Mutations in an antibody Fv directed at a Solanum small ubiquitin-related modifier

The target was a small ubiquitin-related modifier from Solanum: MSENRSPVDETTTIEIHVQSQDGSIIIFNVSPDTIIKKIFMIYCKKKQMDYKTVRFLFDGKRASPTKTIDEIGLKNGDQIVVVLHQDGGGFTN

The starting Fv, numbered sequentially along its heavy chain (HC) and light chain (LC), was: VH: QVQLVQSGAEVKKPGASVKVSCKASGYTFTGSTMNWVRQAPGQGLEWMGEIYVGYNISYYDEKFQGRVTMTRDTSISTAYMELSRLRSDDTAVYYCARSDQGGNVPLFYWGQGTTVTVSS VL: DIQMTQSPSFLSASVGDRVTITCRASQSVDNLLAWYQQKPEKAPKRLIYKASSLESGVPSRFSGSGSGTEFTLTISSLQPEDFATYYCQQSGSDPYTFGQGTKLEIK

All structures and all effects on binding came from computation, not from experiment.

(1) LC D94Y was predicted to bind far more tightly than the starting design. In CDR-L3, the aspartate had formed a salt bridge with target K46. The tyrosine gave up that pairing but still lay against the lysine and also reached target I26. The pose shifted, LC Y96 gained a hydrogen bond to target K46, and HC Y55 lost contact with target I42. Covering nonpolar surface with a ring was apparently worth more than pairing charges, and the mutation was carried forward.

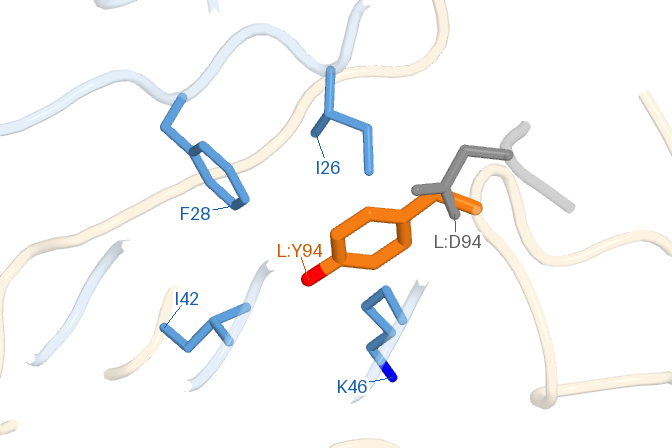
LC D94Y is shown with target I26, F28, I42 and K46, with the old side chain gray, the new one orange and target residues blue. In every panel, a dashed line is a polar contact in that particular model; a bond that most other predictions lack is treated as absent in the text.

(2) HC Y55W scored above the best design so far and was kept. The tyrosine in CDR-H2 had rested only on target K38, whereas the larger indole spanned K38 and I42, a turn apart on the target helix, probably burying more nonpolar surface. Elsewhere, LC S28 and LC S93 gained hydrogen bonds to target Q48, while HC I57 drew away from target K38.

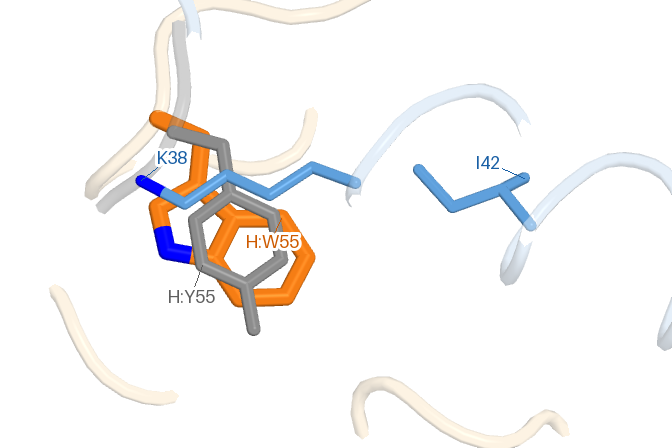
HC Y55W is shown with target K38 and I42.

(3) HC Y52F/HC W55Y/LC S93G was expected to be a much weaker binder than the best design so far. HC F52 still met target I42, but HC Y55 and LC Y94 no longer did, and LC G93 lacked the serine's hydrogen bond to target Q48. A salt bridge gained between HC E50 and target K46 evidently did not compensate, although no single mutation could be blamed.

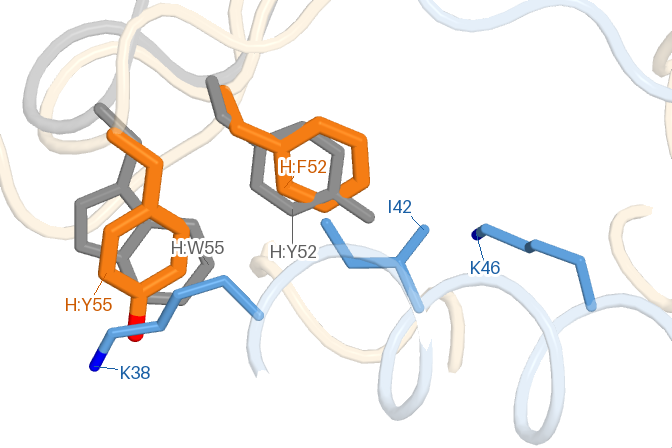
HC W55Y and HC Y52F appear beside target K38, I42 and K46.

(4) By the model, HC Y52F/HC S58T/LC S93G was far less likely to bind. The original residues had contacted target I42, N29 and Q48, respectively, but the mutant could not be placed reliably, leaving its contacts unknown. It shared two hydroxyl-removing mutations with mutant 3, which cast suspicion on them without isolating either.

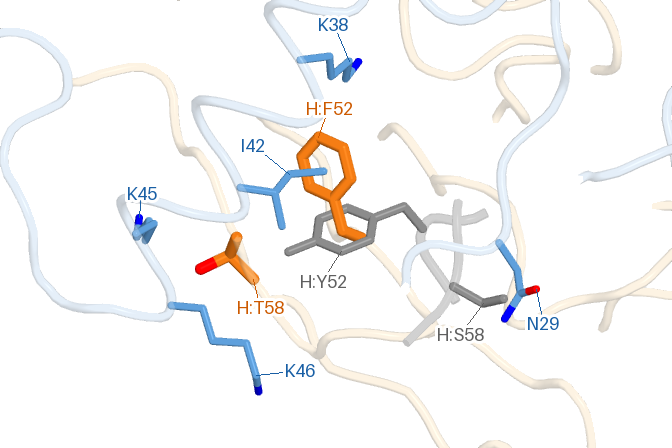
HC Y52F and HC S58T are drawn with target N29, K38, I42, K45 and K46.

(5) LC D30T scored about level with the best design so far and was not adopted at this step. Both aspartate and threonine in this CDR-L1 position only grazed target Q48. The backbone of LC G92 gained a hydrogen bond to that glutamine while HC R72 lost a salt bridge with target E10, changes that may have offset each other.

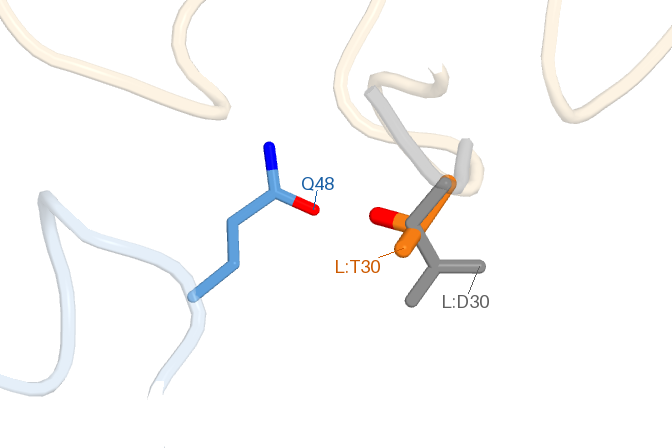
LC D30T is shown near target Q48.

(6) HC W55S was predicted to bind far more weakly. The indole had covered target K38 and I42. Without it the Fv took a different pose, in which the serine lay against target F28 and hydrogen-bonded to the backbone of target N29. A small polar residue seemed unable to hold CDR-H2 on the helix.

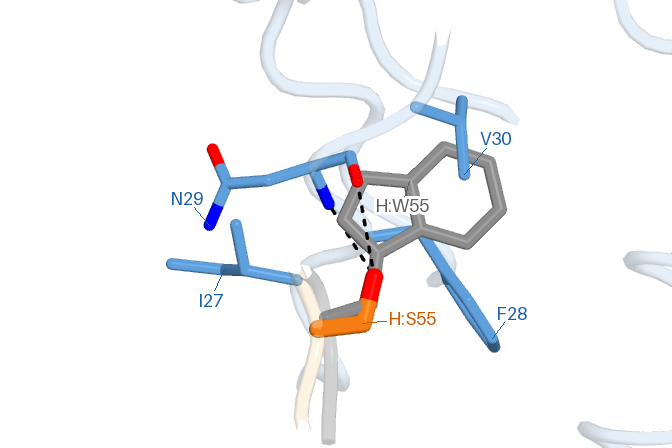
HC W55S is shown with target I27, F28, N29 and V30, with the old binder laid onto the new pose.

(7) HC S58L/LC V29T/LC G92Q scored far below the best design so far. HC S58 had paired backbone to backbone with target N29, while both LC residues had lightly brushed target Q48. The model found no dependable arrangement for the mutant, so contacts could not explain the loss.

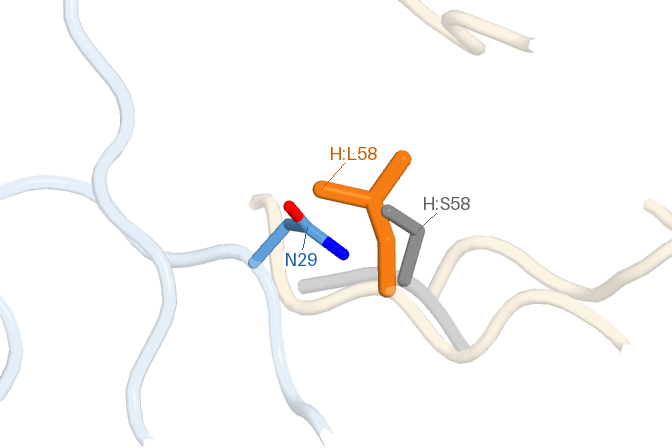
HC S58L appears beside target N29.

(8) HC G102E/HC G103S/LC D30T was expected to be a stronger binder, and all three mutations were carried forward. In CDR-H3, a faint contact at HC 102 became a backbone hydrogen bond to target K45, and the light touch of HC 103 moved from target K46 to K45. Neighboring HC N104 now lay against target K45 and hydrogen-bonded to K46. Because LC D30T alone had been neutral, the HC pair probably supplied the gain, perhaps by steadying a glycine-rich loop and placing negative charge near two lysines.

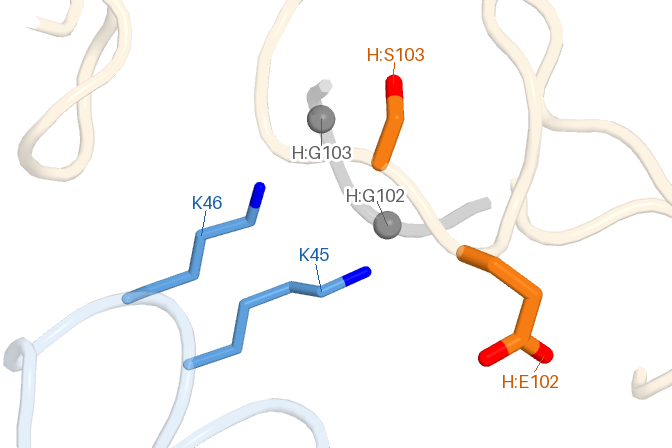
HC G102E and HC G103S are shown with target K45 and K46.

(9) HC W55Q/LC G92E/LC Y94V was predicted to bind much more weakly than mutant 8, now the best design so far. HC Q55 only skimmed target T34 and K38, leaving I42, and LC V94 kept target K46 but fell short of I26. HC N104 and LC Y96 also lost their hydrogen bonds to target K46. Removing two aromatic rings plausibly outweighed the added contact of LC E92 with target Q48.

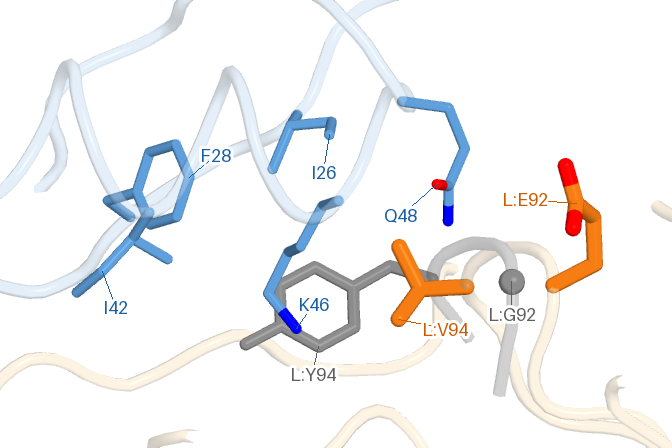
LC Y94V and LC G92E are drawn with target I26, F28, I42, K46 and Q48.

(10) With HC T33V, the Fv was about as likely to bind as before, by the model, and threonine was retained. Neither residue at this CDR-H1 position made a lasting contact with the target. HC N104 lost its hydrogen bond to target K46, apparently at little cost.

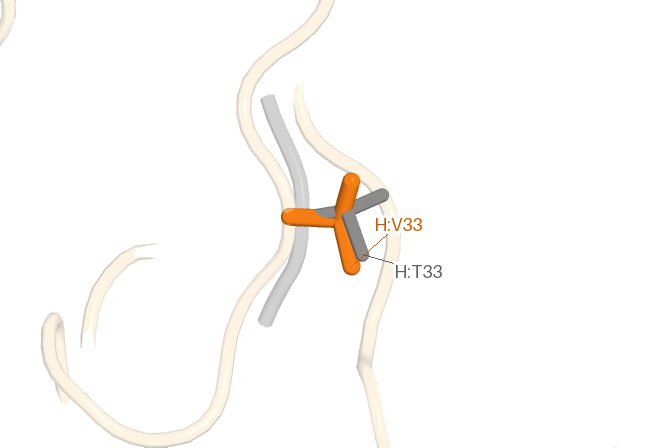
HC T33V is shown with no target residue close enough to be drawn.

(11) LC G92V scored about the same as the best design so far and was not kept. The glycine's backbone hydrogen bond to target Q48 gave way to packing of the valine against that loop residue, seemingly an even exchange.

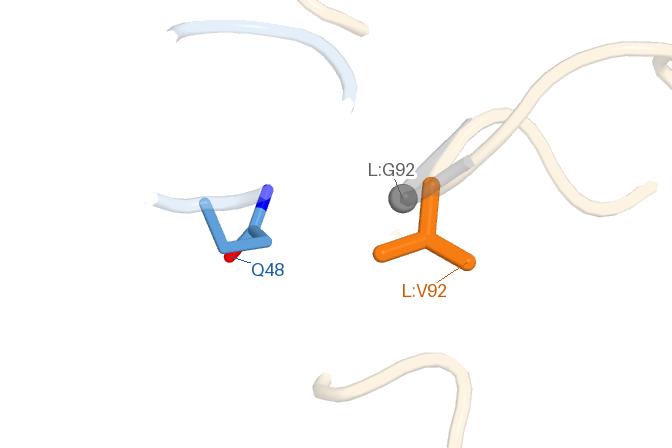
LC G92V appears beside target Q48.

(12) HC S103P/LC L32W/LC G92K was expected to be a far weaker binder. The proline lost the serine's slight contact with target K45, the tryptophan only just reached target Q48, and LC K92 lacked the glycine's backbone hydrogen bond to that glutamine. LC Y96 also ceased to rest on target K46. Proline may have constrained CDR-H3, or the new lysine may have been repelled by target K46, but these effects were not separated.

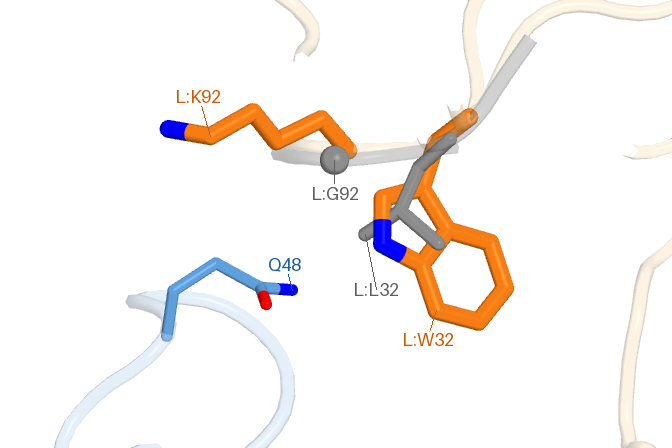
LC G92K and LC L32W are shown with target Q48.

(13) HC W55Y was predicted to bind about as tightly as the best design so far, and tryptophan stayed. Here tyrosine reached both target K38 and I42, as the indole had, whereas in mutants 1 and 3 it had missed I42. This suggested that covering both helix residues mattered more than which ring did so.

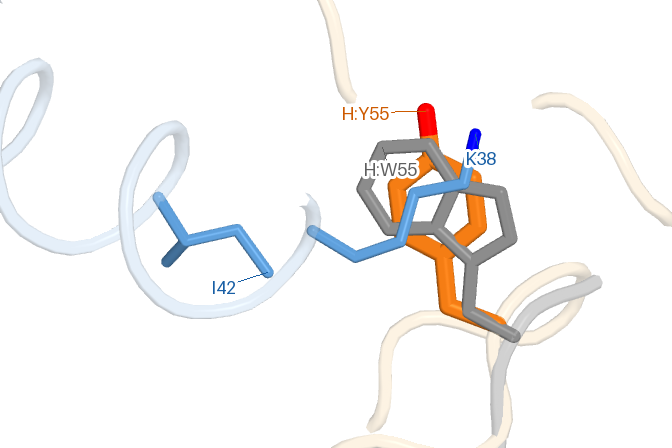
HC W55Y is drawn with target K38 and I42.

(14) HC S103W/LC L32N/LC Y94D scored far below the best design so far. HC W103 added packing against target I42 and K45, and LC N32 brushed target Q48. LC D94 regained its salt bridge with target K46 but lost I26, and the hydrogen bonds from HC N104 and LC Y96 to that lysine disappeared. Given mutant 1, removal of the tyrosine was the likeliest cause, though the other mutations may have contributed.

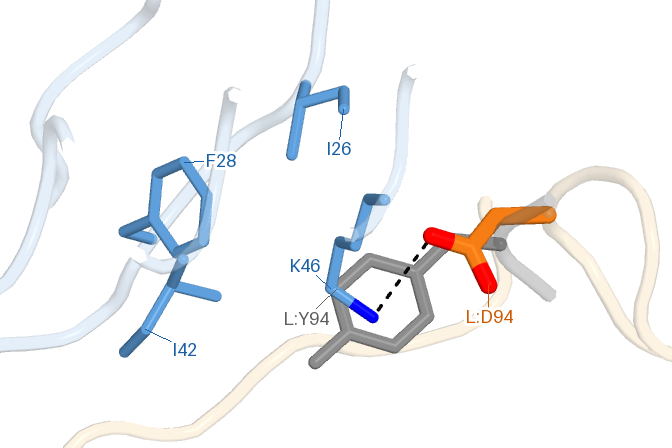
LC Y94D is shown with target I26, F28, I42 and K46.

(15) HC S58Y made the Fv far less likely to bind, by the model. The tyrosine preserved the backbone pairing with target N29 and added packing against target T13 and N29, while framework residue HC Y60 lost its contact with that asparagine. Crowding at the strand was possible, but the contacts did not readily explain so large a loss.

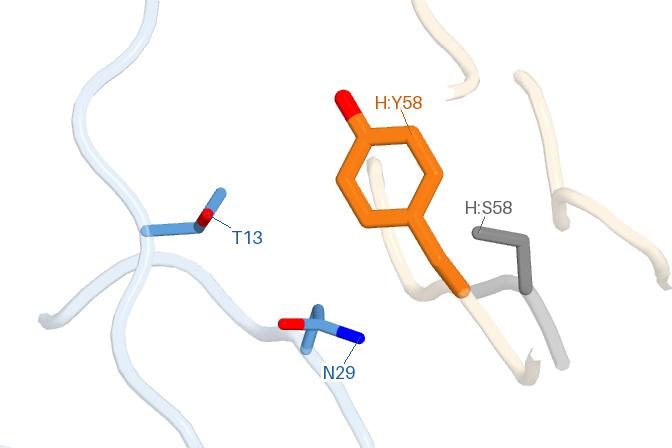
HC S58Y appears beside target T13 and N29.

(16) For HC W55E, binding was predicted to be weaker. The glutamate still lay along target K38 but formed no salt bridge with it and lost target I42. Despite the lysine, this patch appeared to favor a broad nonpolar face over a complementary charge.

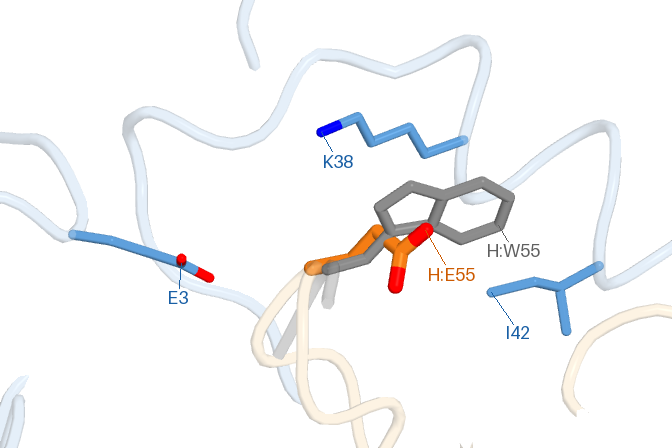
HC W55E is drawn with target E3, K38 and I42.

(17) LC S93R scored on a par with the best design so far and was not retained. The serine had made only marginal contact with target K46, and the arginine instead lay against target Q48. Its flexible side chain may have kept the added charge clear of the target's lysines.

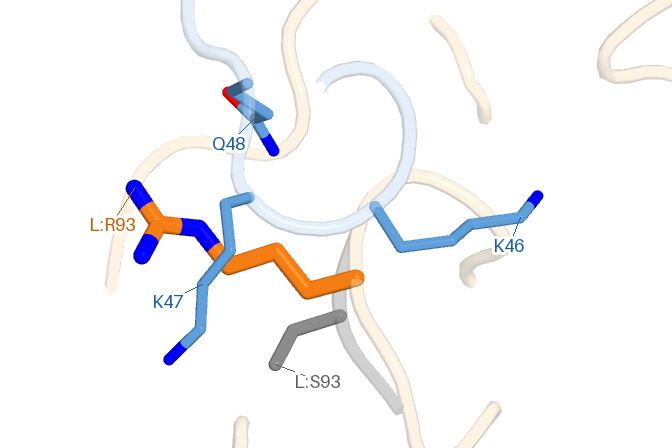
LC S93R is shown with target K46, K47 and Q48.

(18) HC I57Y was expected to be a much weaker binder. The isoleucine in CDR-H2 had nestled among target V30, T34 and I42, where strand, loop and helix meet. No trustworthy pose emerged for the mutant, so a poor fit of the larger ring remained an inference.

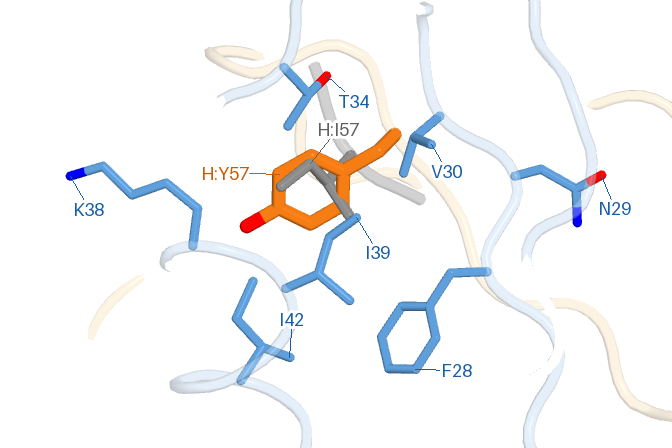
HC I57Y is drawn with target F28, N29, V30, T34, K38, I39 and I42.

The best design overall was mutant 8, which carried HC Y55W/HC G102E/HC G103S/LC D30T/LC D94Y. Its interface was modelled with confidence, and it was predicted to bind far more tightly than the starting design.

Its sequence was: VH: QVQLVQSGAEVKKPGASVKVSCKASGYTFTGSTMNWVRQAPGQGLEWMGEIYVGWNISYYDEKFQGRVTMTRDTSISTAYMELSRLRSDDTAVYYCARSDQESNVPLFYWGQGTTVTVSS VL: DIQMTQSPSFLSASVGDRVTITCRASQSVTNLLAWYQQKPEKAPKRLIYKASSLESGVPSRFSGSGSGTEFTLTISSLQPEDFATYYCQQSGSYPYTFGQGTKLEIK

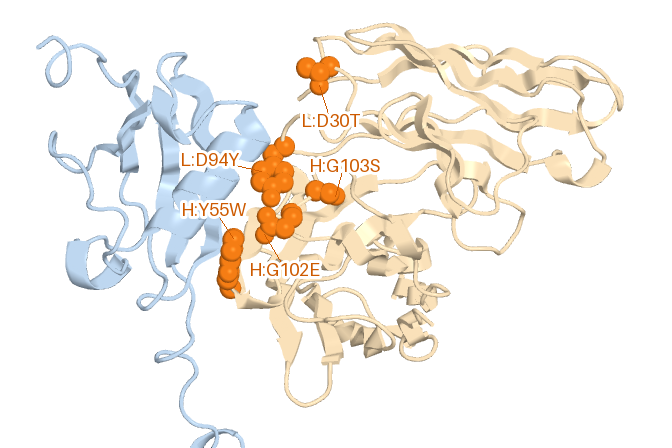
The whole final complex is shown with the target pale blue, the binder pale orange and the side chains that differ from the start as orange spheres.

Taken together, the predictions favored covering the nonpolar surface of the target's helix and adjacent strand. They preferred tyrosine at LC 94 across target I26 and K46, an aromatic ring at HC 55 spanning target K38 and I42, and isoleucine at HC 57 among target V30, T34 and I42. Around this core they favored a small serine at HC 58, backbone-paired with target N29, and a polar CDR-H3 with HC E102 and HC S103 together near target K45. HC 33, LC 30, LC 92 and LC 93 tolerated the single mutations tried.

The predictions disfavored small or acidic residues at HC 55 and bulky rings at HC 57 or HC 58, and they gave reason for caution about removing the hydroxyls of HC Y52 and LC S93 together. Salt bridges to target K46 appeared in several mutants that scored poorly, so the modelled preference was to keep aromatic packing rather than trade it for a charge pair.